User: The target is a Pseudomonas RHS repeat domain-containing protein: QGKLTSCFGYDAMGRKAWQFASTLPADKLSQVHNTGVNTSLLVAHAYNPIHRRYQYDPAGELVRTLDKLRGEIKYEYEANGQLRSRDTGSLVGSEEFRYDAAANRLDLNAQQFAKVKDNRIKQWRDQEYRYDPWGNLIEKRSGHSKLQSFSYDCENRLVRAETLVNGKLESQGEYRYDSLGRRVAKQAEINGELEQKRFLWQGLRMLREETPGQNTLYLYEPGSYAPLARVDQVEGEGQKLYYFHTDQIGTPWELTDSEGEIVWQATYRSWGAVE

The starting minibinder is: GRSFADILRHLRQIAAFSPADDAIEIIHLAYDLLRQRGGTPENEEDFEAFMQSVLFLSGVLDLEAARRRR

Structure prediction before any mutation:
Amino acid sequence: QGKLTSCFGYDAMGRKAWQFASTLPADKLSQVHNTGVNTSLLVAHAYNPIHRRYQYDPAGELVRTLDKLRGEIKYEYEANGQLRSRDTGSLVGSEEFRYDAAANRLDLNAQQFAKVKDNRIKQWRDQEYRYDPWGNLIEKRSGHSKLQSFSYDCENRLVRAETLVNGKLESQGEYRYDSLGRRVAKQAEINGELEQKRFLWQGLRMLREETPGQNTLYLYEPGSYAPLARVDQVEGEGQKLYYFHTDQIGTPWELTDSEGEIVWQATYRSWGAVE
Amino acid sequence: GRSFADILRHLRQIAAFSPADDAIEIIHLAYDLLRQRGGTPENEEDFEAFMQSVLFLSGVLDLEAARRRR
């Protein structure tokens, strides 16, 4: 992947145990893989802009990650397998979670943090949600100042969204779909600026994104929805290639450019509340 | 109860207008729910389609939007 080489390791049960992306030539990659070295030092090694290691309990649940960019994260689960807590190694970053069994379990144990009615989330953190009789989300209120409104067609597909901040329209968007319900176009105005996008699909994977002046092609691992790379073609310029680096379930956490530099990285946020 | 596909539809609606980091967390919530209900072929296919949809609709894969989030 550009100037980086990605390597992956799996445990005896086939679960991802480690991954890294390294600047080292292939014949020297044993230095970043060697399990006889202190794992924290290995993960932090300067040759690995990206390095994650995963540890699982006997039941198969992820209980620990060691991540160069994010540190150590520990996870605890309830007997039913529902995530109970995520510990980032500091009191400030530690969390406990309450879930519903189908996004609606919160009504039993977290009336102060989230409310559920008719098997739909009504409130989550500082956000309140409203639905039409068909179950579509028509309004999302965030705190005291932000209101998002949503409109649907007769097949319950989102066709328009508006965002108001302090009562003032900040953005609006309109969306179109093909006969399979896949979004094929977006036309939006965000803070006075127009955005137009078209989307070309290959099955349920978005293959190509087109805007005035730029096209992007997305590449995927065979047999997977996990993105591998994107190729940006800007009008009048050459192609730019970027690589995705994903976690154990295929969710992207970093993008690197063709020089091996991290151009984007994500962070986790809390989903739960302190008891 | 509610089917896994219905749960994913709700979560997708919430995620589509959430910041990219929240959308990623919603994907992980959905994955935890998949594991809790068992990974049948139908449920796994539904989850993969859900993940793809959320990643693109939330803008997680959009380089310019991701850079501005930093």

Expert: All structures and outcomes here are computed predictions, not experimental measurements.

User: With R35N and L61M in the binder, is binding tightened or loosened?

Expert: Greatly loosened, the predictions suggest. R35, in helix 2, forms a salt bridge with target E61 and a hydrogen bond to the G60 backbone. L61, in a loop, rests against target Y218 and F244, and its backbone hydrogen-bonds to R230. Asparagine lacks arginine's charge and reach, and methionine is more flexible than leucine. The variant cannot be placed reliably on the target, and either mutation could be responsible. The starting design remains the current lead.

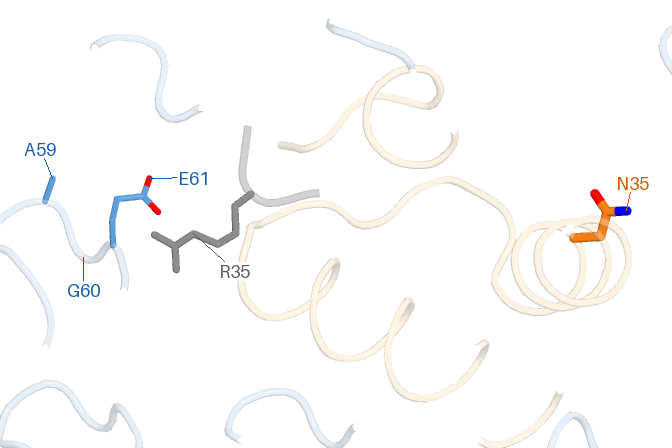
R35N overlaid on the lead's pose, with the old side chain gray, the new one orange and target A59, G60 and E61 blue. Throughout, dashed lines are the polar contacts of just the one model drawn; the text counts only contacts that most of the models share.

User: Describe the change in predicted affinity resulting from A66E.

Expert: Predicted affinity falls sharply, so alanine stays. A66, in helix 4, lies against target W264. The variant has no dependable bound model, but a larger, charged side chain plausibly suits that aromatic surface less well than a methyl group does.

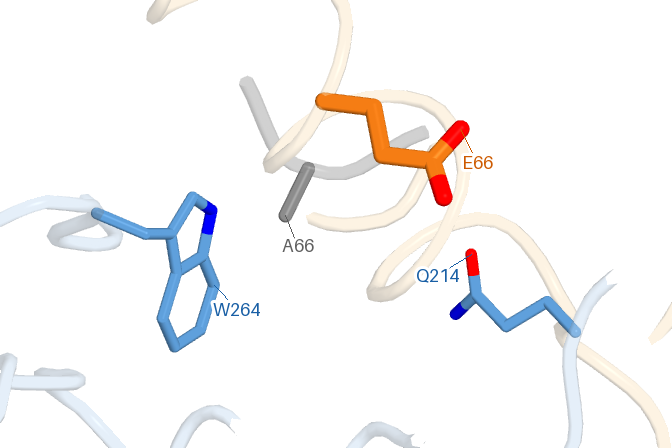
A66E overlaid on the lead's pose, near target Q214 and W264.

User: How is the thermodynamic favourability of binding affected by D21M with I26W?

Expert: It is predicted to drop steeply, and neither is kept. Both sit in helix 2, where D21 touches target T267 and I26 has no consistent target contact. The pair removes a charge and adds hydrophobic bulk, but the variant's placement is uncertain and the contacts do not explain so large a loss.

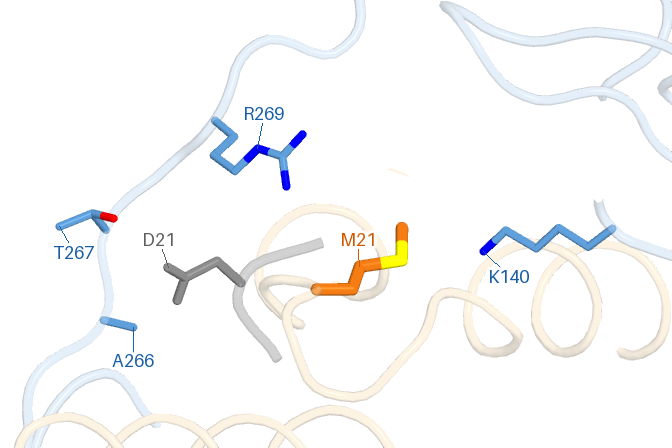
D21M superimposed on the lead's pose, with target K140, A266, T267 and R269.

User: Do E25D and L63W leave binding unchanged?

Expert: No, predicted binding goes far down, and the lead stands. E25, in helix 2, pairs with target R125, hydrogen-bonds to the R269 backbone and lies along R269 and W271. L63, in helix 4, nestles against target Y242 and L255. Aspartate may be too short, or tryptophan too large, though no trustworthy complex emerges to show either.

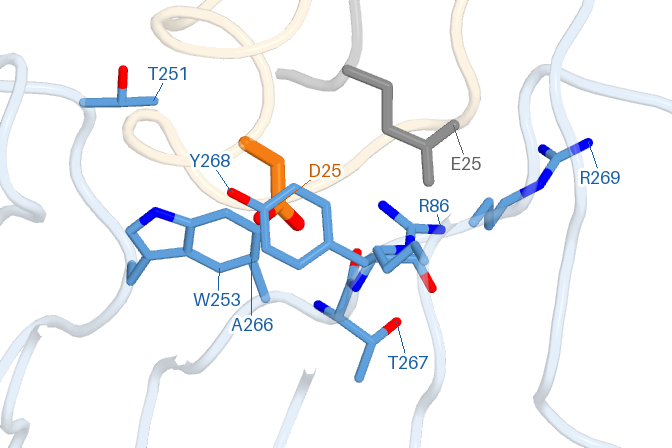
E25D overlaid on the lead's pose, with target residues including W253, Y268 and R269.

User: Does Y31I tighten or loosen binding?

Expert: It loosens modelled binding considerably, so tyrosine is retained. Y31, in helix 2, leans on target I249. The new contacts are uncertain, but isoleucine is hydrophobic too, which suggests that the ring's reach or flat shape matters here.

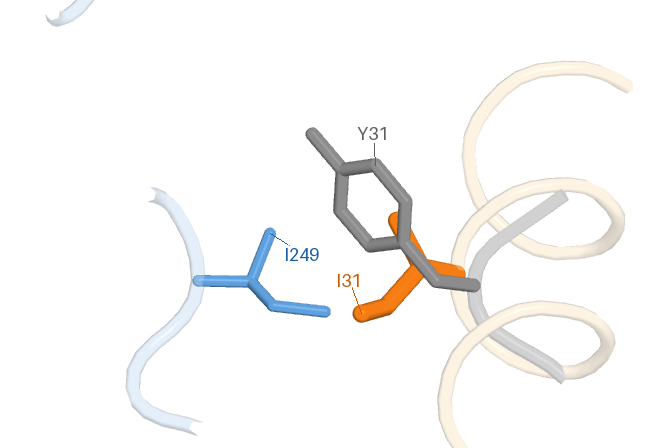
Y31I beside target I249.

User: What happens to predicted affinity with Q52Y?

Expert: Predicted affinity falls a long way, and glutamine stays. Q52, in helix 3, fits among target R205, Y220 and Y225 and hydrogen-bonds to Y220. The variant finds no convincing bound arrangement. A rigid ring probably cannot reproduce the slimmer amide's fit and hydrogen bonding.

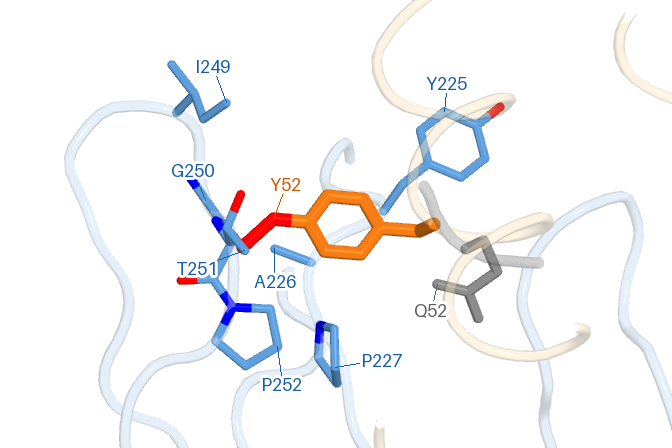
Q52Y with target Y225 to P227 and I249 to P252.

User: How does F56L affect the favourability of binding?

Expert: It goes down in the prediction, though less drastically than with the preceding variants, and the lead is unchanged. F56, in helix 3, sits against target M206, Y218 and Y220. Leucine's position is unresolved, but a smaller, nonaromatic side chain would likely cover less of this tyrosine-rich patch.

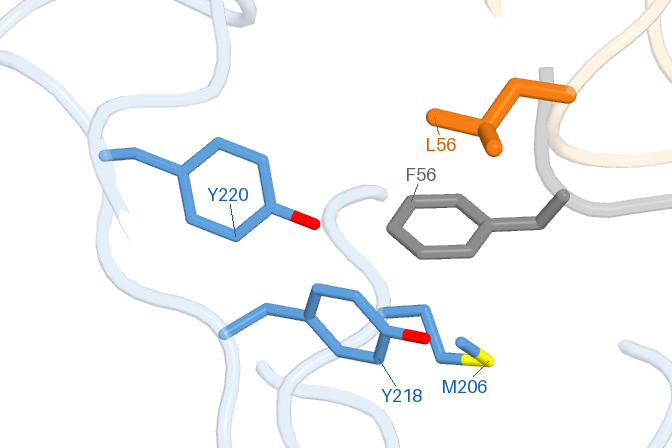
F56L superimposed on the lead's pose, with target M206, Y218 and Y220.

User: Is binding unchanged by D21H with R35S?

Expert: No, computed binding is much weaker, and both are set aside. These helix 2 mutations replace the aspartate touching target T267 and the arginine engaging target G60 and E61. No reliable complex is predicted, but serine cannot form a salt bridge. Both variants lacking R35 fare badly, as do both lacking D21, yet neither position is changed alone.

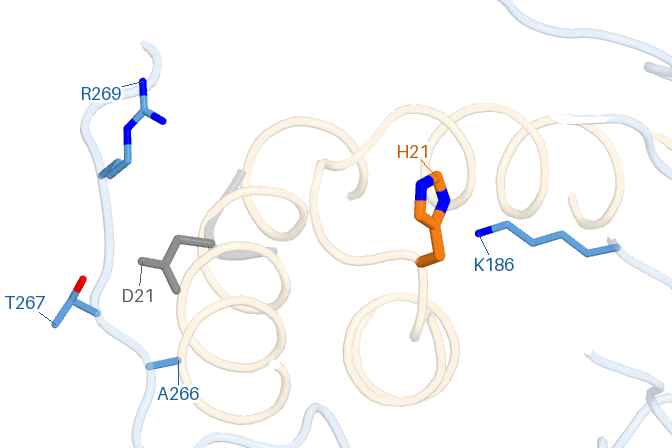
D21H overlaid on the lead's pose, near target K186, A266, T267 and R269.

User: With R2H and L61Y, is binding tightened or loosened?

Expert: Markedly loosened, by the look of the prediction, so the starting design still leads. Both are loop residues. R2 touches target N119 and hydrogen-bonds to its backbone, while L61 meets target Y218 and F244. Tyrosine might crowd that aromatic site, but the variant's placement is unclear and the two effects cannot be separated.

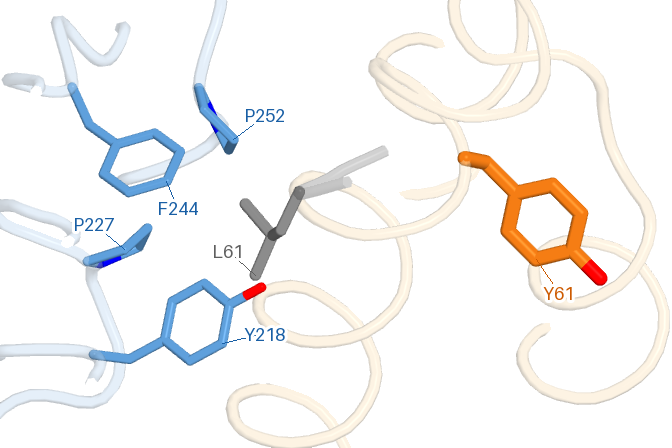
L61Y superimposed on the lead's pose, with target Y218, P227, F244 and P252.

User: Describe the change in predicted affinity from R2E with D6E.

Expert: Predicted affinity rises substantially, and this variant becomes the current lead. E2 gives up arginine's hydrogen bond to target N119 but stays against that residue and gains a salt bridge with R120. Position 6, in helix 1, has no consistent target contact before or after. Elsewhere, binder L11 now meets target L108, and the backbone of binder I14 hydrogen-bonds to target K140. Swapping a positive charge for a negative one near R120 is a plausible explanation, although neither mutation is tested alone.

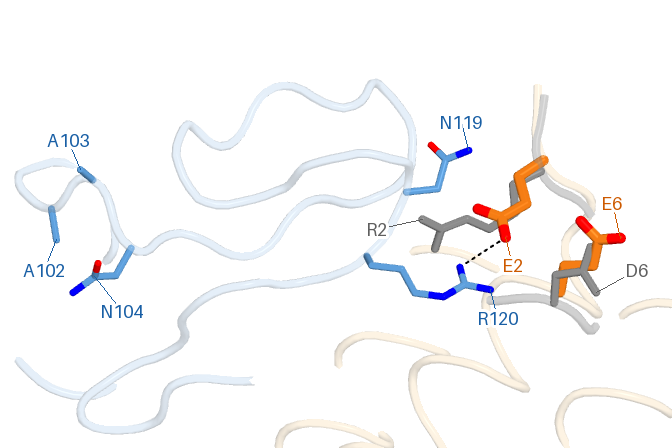
R2E and D6E with target A102, A103, N104, N119 and R120.

User: On that lead, how does L63F affect the favourability of binding?

Expert: It is computed to go far down, so leucine stays. In this lead, L63 in helix 4 is tucked against target R230, Y242 and L255. Phenylalanine's contacts cannot be assigned with confidence, but the site may not accommodate a broad ring. That would also fit the earlier variant containing L63W.

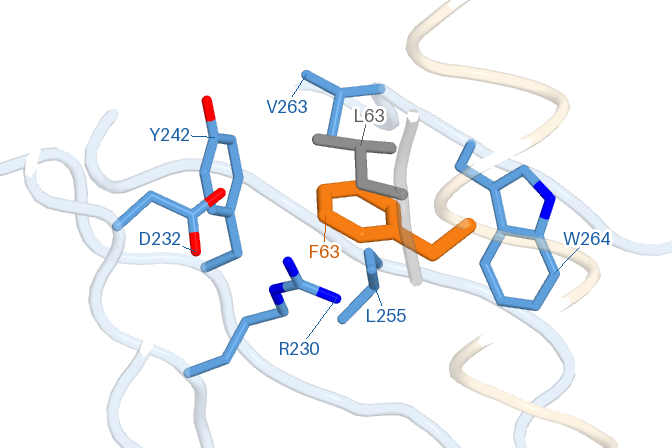
L63F among target R230, D232, Y242, L255, V263 and W264.

User: Do Q13N and A66W leave binding as it is?

Expert: No, predicted binding drops heavily, and neither is carried forward. Q13, in helix 1, lies against target N136 and L137, hydrogen-bonding to N136 and the L137 backbone. The shorter asparagine only grazes L137. In helix 4, W66 keeps alanine's contact with target W264 and adds V263. Binder L11 and I14 lose their recently gained contacts, while the backbone of binder F17 gains a hydrogen bond to target K140. Lost reach at position 13 is a likely cause, but A66W may contribute.

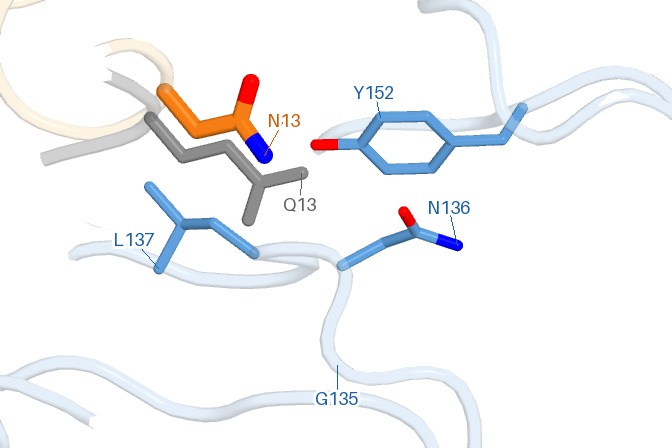
Q13N with target G135, N136, L137 and Y152.

User: With L55I, is binding tightened or loosened?

Expert: Severely loosened, according to the prediction, so the current lead keeps leucine. L55, in helix 3, rests on target P252, and the variant's contacts cannot be pinned down. Isoleucine is the same size but branches closer to the backbone, which may spoil the fit against the proline ring or suit the helix less well.

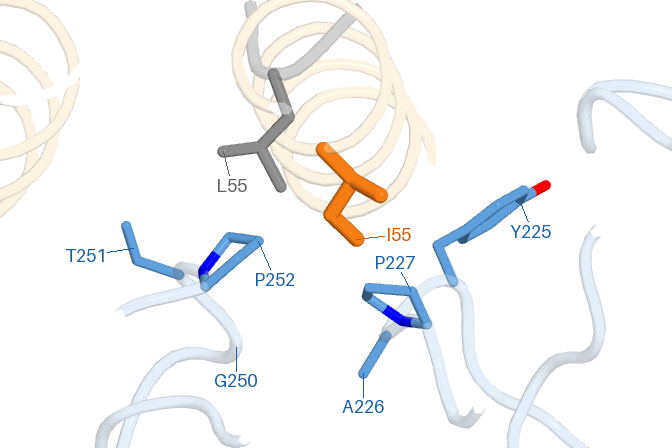
L55I with target Y225 to P227 and G250 to P252.

User: Describe the change in predicted affinity resulting from A16E.

Expert: Predicted affinity rises, and A16E joins R2E and D6E in the current lead. A16, in helix 1, only brushes target K140, whereas E16 forms a salt bridge with target R183. That pairing probably drives the gain, and may offset the like charge of binder R12, now close to R183.

Other contacts shift too. Binder R9 gains a hydrogen bond to the target W134 backbone, the backbone of binder F17 replaces I14 and S18 in bonding to target K140, and binder I24 eases away from target T251.

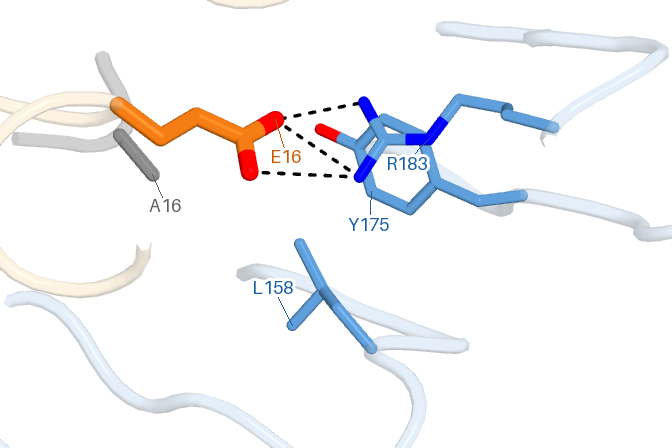
A16E with target L158, Y175 and R183.

User: How is the favourability of binding affected by I24T?

Expert: It is predicted to be essentially unaffected, so the lead stands. I24, in helix 2, makes only glancing contact with target T251, P252 and A266, while T24 settles against T251. Elsewhere, binder D62 comes near the like charge of target E195. So lightly engaged a position probably has room for either side chain.

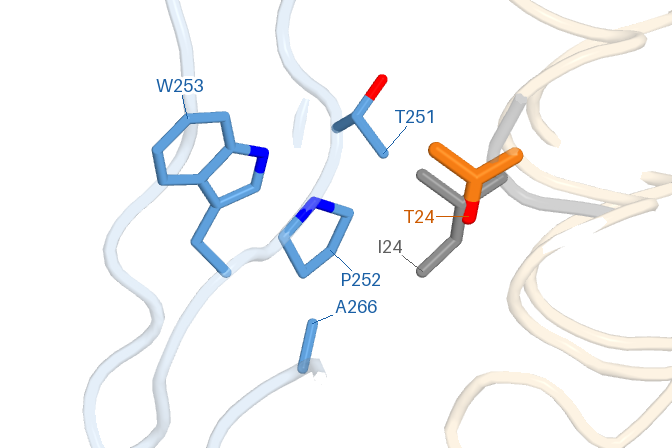
I24T with target T251, P252, W253 and A266.

User: Does L33F leave binding unchanged?

Expert: Yes, computed binding is about the same, and the mutation is not kept. L33, in helix 2, lies against target L106, whereas F33 meets target F113. Binder R35 also loses its hydrogen bond to the target G60 backbone. One hydrophobic contact seems to be traded for another, with no net benefit.

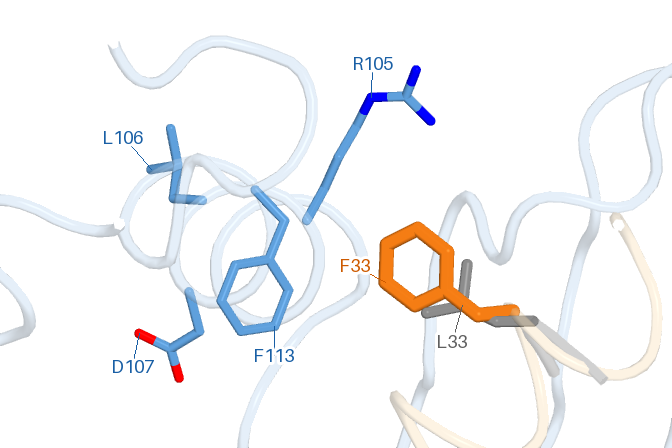
L33F with target R105, L106, D107 and F113.

User: Which design ranks best overall?

Expert: The one carrying R2E, D6E and A16E, which has a confidently modelled interface and is predicted to bind far better than the start: GESFAEILRHLRQIAEFSPADDAIEIIHLAYDLLRQRGGTPENEEDFEAFMQSVLFLSGVLDLEAARRRR

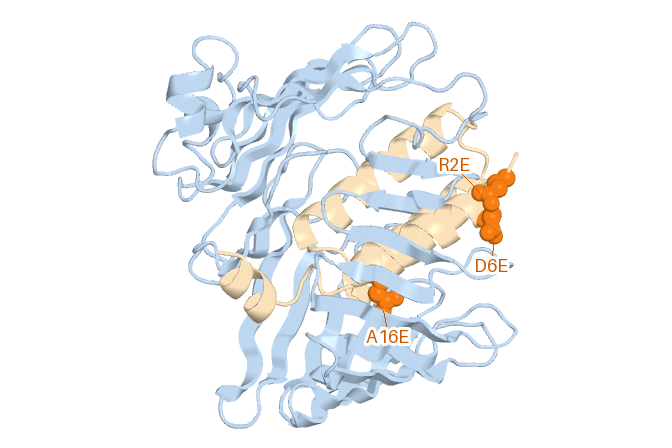
The whole final complex, with the target pale blue, the binder pale orange and the side chains of E2, E6 and E16 as orange spheres.

User: What does this target want from a binder?

Expert: The predictions favour acidic side chains facing the target's arginines. In the final model, binder E2 and E6 both pair with target R120, E16 with R183, and D22 with R125 and R269. Of these, only E16 has its benefit isolated.

They also favour keeping the shapes of the binder's packing residues: tyrosine at 31 against target I249, leucine at 55 against P252, phenylalanine at 56 against M206 and Y218, and leucine at 63 against L255 and W264. Position 52 suits a hydrogen-bonding glutamine, and 66 a small alanine. Binder Q13, D21, E25, R35 and L61 look worth preserving too, though that evidence comes from paired mutations. Positions 24 and 33 tolerate the substitutions tried.

The predictions argue against aromatic bulk at 52 or 63, aliphatic replacements for the rings at 31 and 56, isoleucine at 55 and glutamate at 66. Added negative charge appears to help where a target arginine is within reach.